# Side-chain swaps in a nanobody designed against a Nocardia DUF6968 protein

Target, a DUF6968 domain-containing protein from Nocardia: MVPTACSLALADLHASRHRVAGMTTWELGEPVATRELRKGENSVTVVFGKPQQAEGGGYYCPVRVDGIEADPTTRAIFGMDSVQALIEAMSFAGRVLEATGEYTFEGGPDLGFPRG

Starting nanobody (VHH): EVQLLESGGGEVQPGGSLRLSCAASGFTVSESYVSWYRQAPGKQREWVSTITFIGSTWYAESVKGRFTISRDNAKNTLYLQMSSLRAEDTAVYYCAKIGYSLPPFDVDEADYWGQGTLVTVKP

Structure prediction before any mutation:
């Protein structure tokens, strides 16, 4: 069974968590933007949190995809400043979801995220 | 199986240039954060540069304006073009794949490392 792009991202997060000491969980925080998508008949929402300064330098933008799994995981996407972290997060969501071919935005396959 | 094979190291004079390569297999470089790190003798490994999956490039302050990271997606290969080299750039350079949700700027958070390639800038 081929995993969805979101499932692939979750698998990567799970592996990455295991390599990080302790249980590292990213919180979405304050949401700043959303996009409603369709997966067949189902509604799927991509949520972006407010970019936050990272302890090791740079910024990260939390991203969560709701409506696929019952317990979705928040992912942190990094950039050198808050604007870049936001752009990287939107581009990440677009690339991962478009690669599956399973999602539509306003009836079409172009999900409308920046492509880089 | 993920593999990273660095090449292109060698001796160069101060002010010279050198191009490092990192041939990747077992993953697609354009779908990952892929980075260069370096470790000078007796020093801790430090981050040098990162290229993101969308092609954004980031650099440590010590190399900004002198080094350029790039990739060739058709060859699945990462590059580091080094110019205006200085004695302080002498180090073993490592190519690395960074897992999702890990800060690429921190030391030693990579999932997979290459063997390294030595760059020596003559005094």
């Amino acid at each position: 069974m081929v995993p969805t792009a979101c499932s692939l991202a979750l698998a990567d997060l799970h592996a990455s968590r295991h390599r990080v000491a302790g249980m590292t969980t990213w919180e979405l925080g304050e949401p700043v933007a959303t996009r409603e998508l369709r997966k067949g008949e189902n509604s799927v929402t991509v949520v972006f949190g407010k970019p936050q300064q990272a302890e090791g330098g740079g910024y990260y933008c939390p991203v969560r995809v709701d409506g696929i799994e019952a317990d979705p995981t928040t992912r942190a996407i990094f950039g050198m400043d808050s604007v870049q972290a936001l752009i990287e997060a939107m581009s990440f969501a677009g690339r991962v979801l478009e690669a599956t071919g399973e999602y539509t935005f306003e009836g079409g396959p172009d999900l409308g995220f920046p492509r880089g | 199986e993920v593999q990273l094979l660095e090449s292109g190291g060698g001796e160069v004079q101060p002010g010279g240039s050198l191009r490092l390569s990192c041939a990747a297999s077992g993953f697609t470089v354009s779908e990952s954060y892929v980075s260069w790190y370096r470790q000078a003798p007796g020093k801790q490994r430090e981050w040098v540069s990162t290229i993101t999956f969308i092609g954004s490039t980031w650099y440590a302050e010590s190399v900004k304006g002198r080094f350029t990271i790039s990739r060739d997606n058709a060859k699945n290969t990462l590059y580091l073009q080094m110019s205006s080299l200085r004695a302080e750039d002498t180090a073993v350079y490592y190519c690395a794949k960074i897992g999702y949700s890990l800060p690429p700027f921190d030391v030693d958070e990579a999932d997979y490392w290459g063997q390294g390639t030595l760059v020596t800038v003559k005094p």

The site on the target comprised strand residues G57, G58 and R75 to G79, a helical face running from Q84 through E88 and F92 to R95, and loop residues including G56, M80 and R115. All structures and binding effects described here were inferred by computation, not observed in experiments.

Each design made one swap in the parent sequence, meaning the best nanobody up to that point. Residues are numbered sequentially along each chain, without an antibody numbering scheme.

## CDR1 and CDR2

The first swap, S32Y in CDR1, was made in a starting nanobody that could not be placed reliably on the target. The predicted effect was strongly positive, and this design became the parent sequence. Y32 had no consistent contact with the target, so direct interactions did not explain the gain.

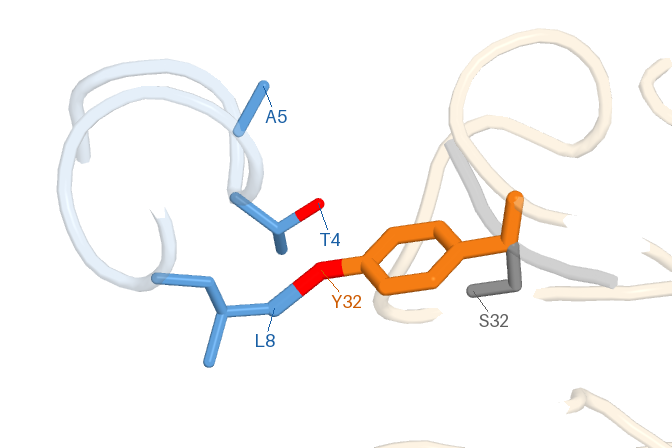
S32Y, with the old side chain in gray, the new one in orange, and target residues T4, A5 and L8 in blue. These views use one predicted model apiece and draw its polar contacts as dashes; only those that persist from model to model count as bonds in the text.

In CDR2, T52Q replaced a threonine that hydrogen-bonded to target E88 and packed against it. The swap was expected to hurt, and T52 stayed. Glutamine still touched E88 but bonded to the target's F78 backbone instead. The nanobody shifted, and among other changes its Y33 lost packing against F78, suggesting that the longer side chain displaced its neighbours.

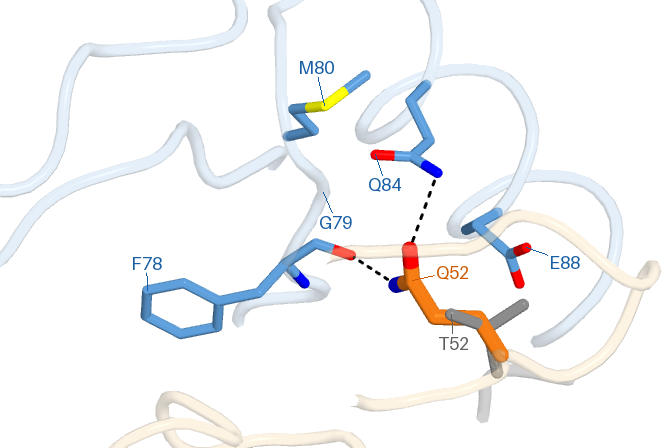
T52Q with target residues F78, G79, Q84 and E88.

F53Y added a hydroxyl to a ring that lay against target E88, F92 and R95, at a residue whose backbone bonded to E88. Its predicted effect was negative, and it was dropped. Of those contacts, tyrosine kept only F92, and binder Y100 also lost target R75. The hydroxyl may have been hard to accommodate against the helix.

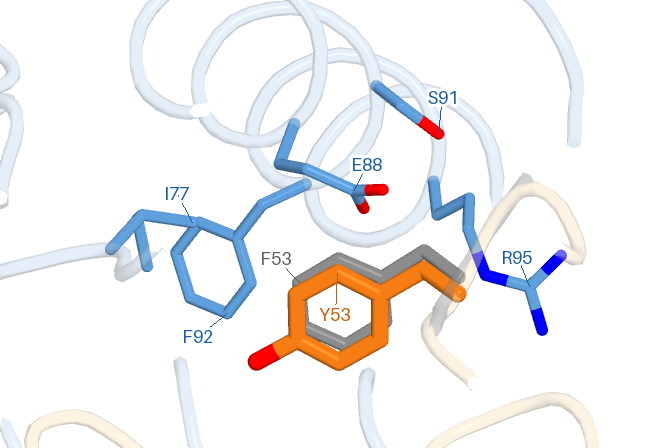
F53Y with target residues I77, E88, F92 and R95.

## CDR3 and CDR2 along the target strands

P103N exchanged a CDR3 proline that rested on target F78. This swap was expected to help greatly and joined S32Y in the parent sequence. Asparagine preserved the F78 contact and hydrogen-bonded to the backbone of target G57. In the adjusted pose, binder F105 reached target G58, while binder S56 and W58 took over from F53 in contacting E88. A hydrogen-bond donor, which proline lacks, and a freer backbone probably suited this glycine-rich stretch.

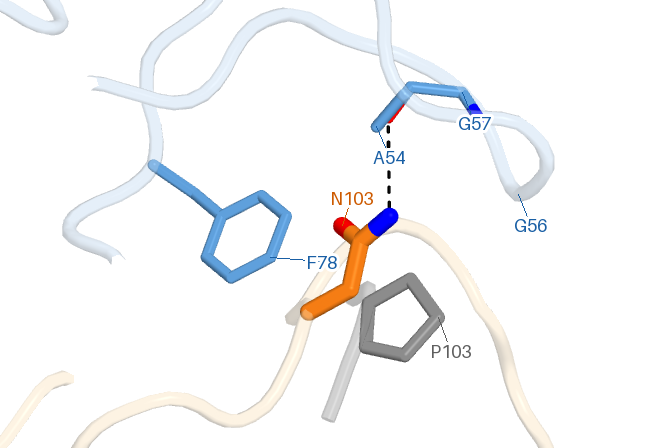
P103N with target residues A54, G56, G57 and F78.

Further along CDR3, D106Q removed the charge from a residue touching target G56. The predicted effect was neutral, so D106 remained. Glutamine made the same contact despite a shift in pose, suggesting that the charge was dispensable.

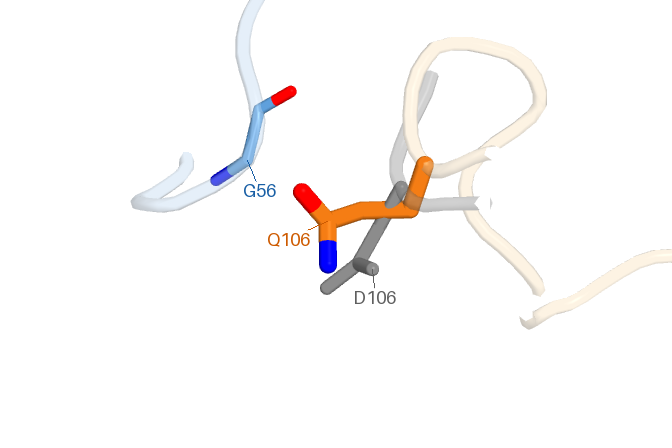
D106Q with target residue G56.

T52F put an aromatic ring in place of the threonine bonded to target E88. It was expected to hurt badly and was not kept. The ring touched target F78, G79 and E88, but the hydrogen bond vanished, the pose moved, and binder W58 came away from E88. Together with T52Q, this pointed to a confined position suited to a small polar residue.

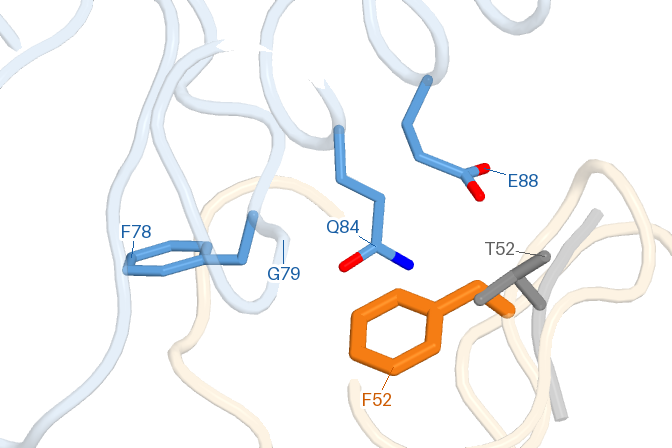
T52F with target residues F78, G79, Q84 and E88.

## The rim of the interface

D108E lengthened a CDR3 residue whose backbone bonded to target R19. Essentially no change was predicted, and the parent sequence stood. Glutamate only grazed target V20, and binder S30 lost its backbone bond to target R95, so neither bond appeared decisive.

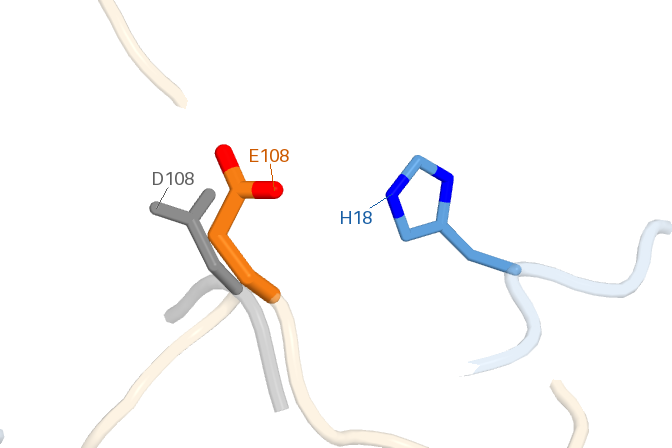
D108E with target residue H18.

Y112R replaced a CDR3 tyrosine lying against target H18. The swap was expected neither to help nor to hurt, and was left out. The pose shifted and arginine found no lasting partner, implying that the H18 contact contributed little.

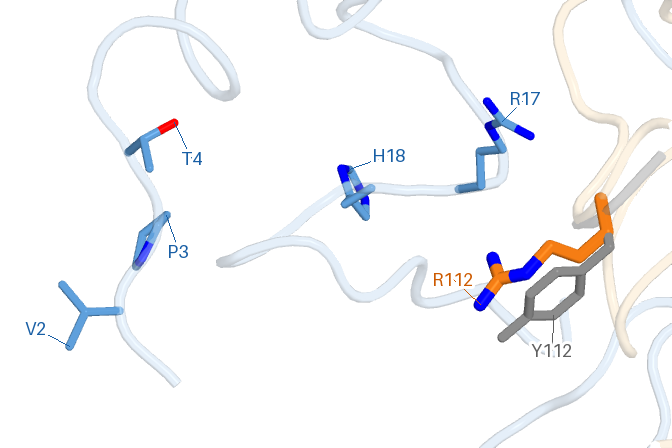
Y112R with target residues V2, P3, T4, R17 and H18.

In CDR1, Y32R changed the tyrosine introduced earlier, which had no stable target contact. Here the predicted effect was negative, and Y32 was retained. Arginine also made no stable contact, although the pose moved. Tyrosine's advantage over both serine and arginine may have involved loop shape, but the contacts did not establish a cause.

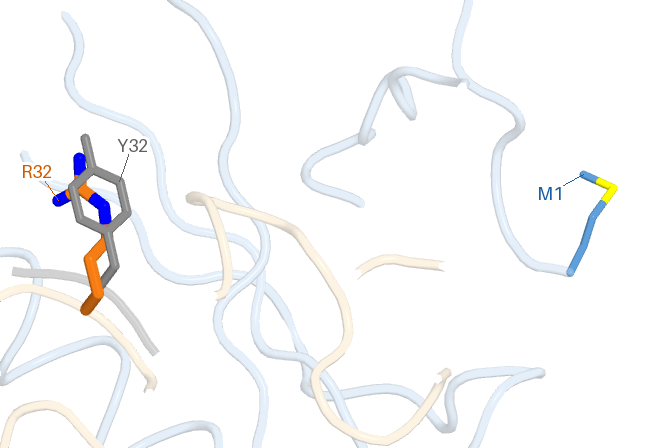
Y32R with target residue M1.

## Aromatic positions across the three loops

F53W enlarged a CDR2 ring that, in this parent sequence, touched only target F92. The predicted effect was negligible, and F53 stayed. With a change of pose, tryptophan reached target I77, F92 and R95 and hydrogen-bonded to E88, yet these extra contacts brought no evident advantage. Tolerance of this larger ring suggested that tyrosine's drawback had been its hydroxyl rather than its size.

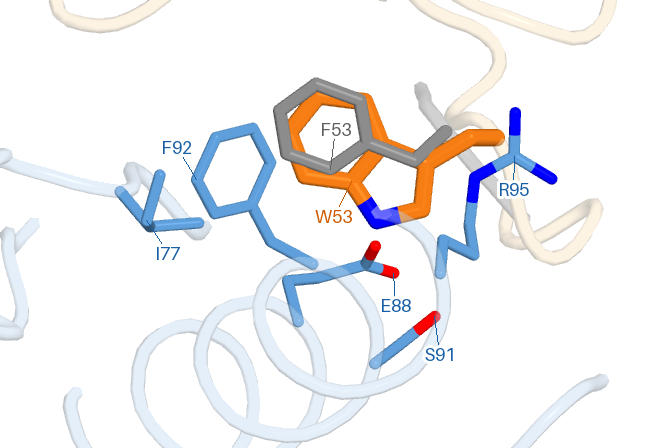
F53W with target residues I77, E88, F92 and R95.

Y112F removed the hydroxyl from the CDR3 tyrosine next to target H18. Binding was expected to stay about the same, and the swap was not adopted. Like arginine, phenylalanine held no persistent contact in a shifted pose, consistent with a permissive position.

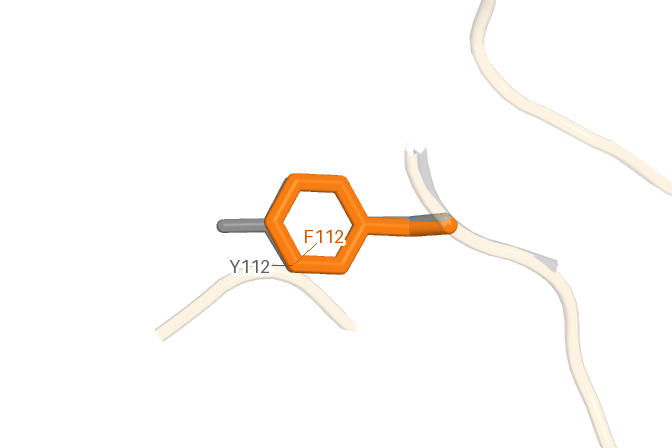
Y112F, with the old binder laid onto the new pose and no target residue close enough to draw.

Y33H altered a CDR1 tyrosine that packed against target F78 and E88 and bonded to the F78 backbone. This swap was expected to hurt, so Y33 remained. Histidine kept the hydrogen bond but lost the packing, and binder D106 left target G56 as the nanobody moved. The smaller, more polar ring probably filled the space between strand and helix less well.

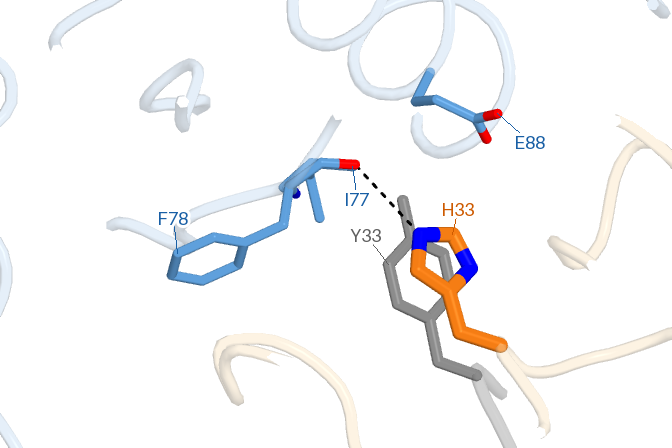
Y33H with target residues I77, F78 and E88.

## The CDR3 loop

A110P replaced an alanine that only brushed target R19. The predicted effect was positive, and the swap entered the parent sequence. The pose changed, but proline made no sustained target contact. It may have acted indirectly, since its ring restricts the backbone and can steady a loop.

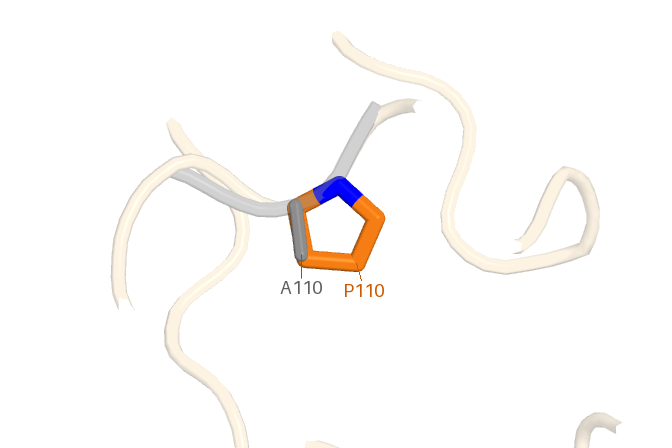
A110P, with no target residue near enough to be shown.

F105Q substituted a polar amide for a ring that covered target G57, G58, G79 and M80. It was expected to hurt and was set aside. Glutamine touched only G57, and in the shifted pose binder W47 lost target M80 and binder W58 lost target Q84. Glycines leave the backbone exposed, and a flat hydrophobic ring probably covered that surface better than a flexible chain.

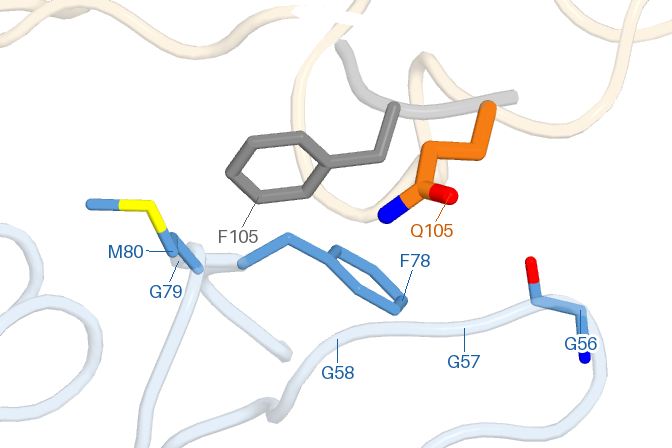
F105Q with target residues G57, G58, G79 and M80.

F105H placed a smaller, more polar ring over the same glycine and methionine patch. The predicted effect was strongly negative, and F105 was kept. Histidine likewise touched only target G57, while binder I54 lost target R115, and binder S56 and W58 lost E88. A ring alone thus seemed insufficient without phenylalanine's size and hydrophobicity.

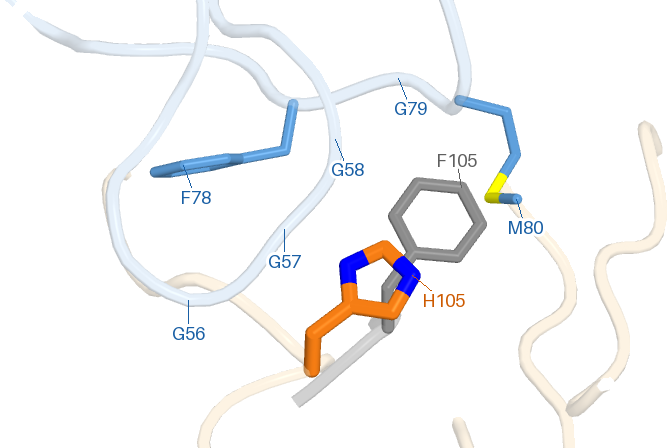
F105H with target residues G57, G58, G79 and M80.

## CDR1 between strand and helix

Y33F removed the hydroxyl that bonded to the target's F78 backbone from the ring lying against F78 and E88. The predicted effect was neutral, leaving the parent sequence unchanged. Phenylalanine preserved the packing, and binder W58 gained a hydrogen bond to target Q84. Read alongside Y33H, this suggested that packing mattered more here than the hydrogen bond.

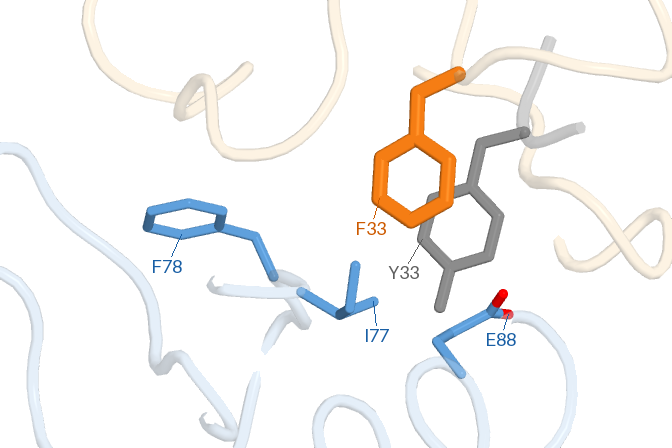
Y33F with target residues I77, F78 and E88.

## The whole interface

The best design carried S32Y, P103N and A110P. It had a confidently modelled interface, and its predicted improvement over the start was large.

Final nanobody: EVQLLESGGGEVQPGGSLRLSCAASGFTVSEYYVSWYRQAPGKQREWVSTITFIGSTWYAESVKGRFTISRDNAKNTLYLQMSSLRAEDTAVYYCAKIGYSLNPFDVDEPDYWGQGTLVTVKP

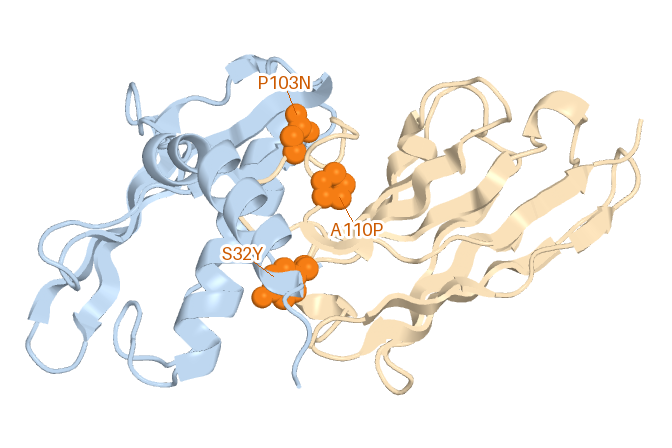
The final complex, with the target in pale blue, the binder in pale orange, and side chains that differ from the start as orange spheres.

The predictions favored a binder that covered the target's G57, G58 and F78 to M80 surface while engaging E88 and F92 on the helix. On the nanobody, that meant phenylalanine at 105, tyrosine or phenylalanine at 33, phenylalanine or tryptophan at 53, a small hydrogen-bonding threonine at 52, and asparagine at 103 to reach the target backbone. Binder W47, I54, W58 and Y100 added modelled packing but were never varied. Tyrosine at 32 and proline at 110 were favored without stable target contacts, whereas 106, 108 and 112 tolerated the swaps tried.

The predictions argued against larger residues at 52, tyrosine at 53, arginine at 32, and smaller, more polar replacements for the rings at 33 and 105.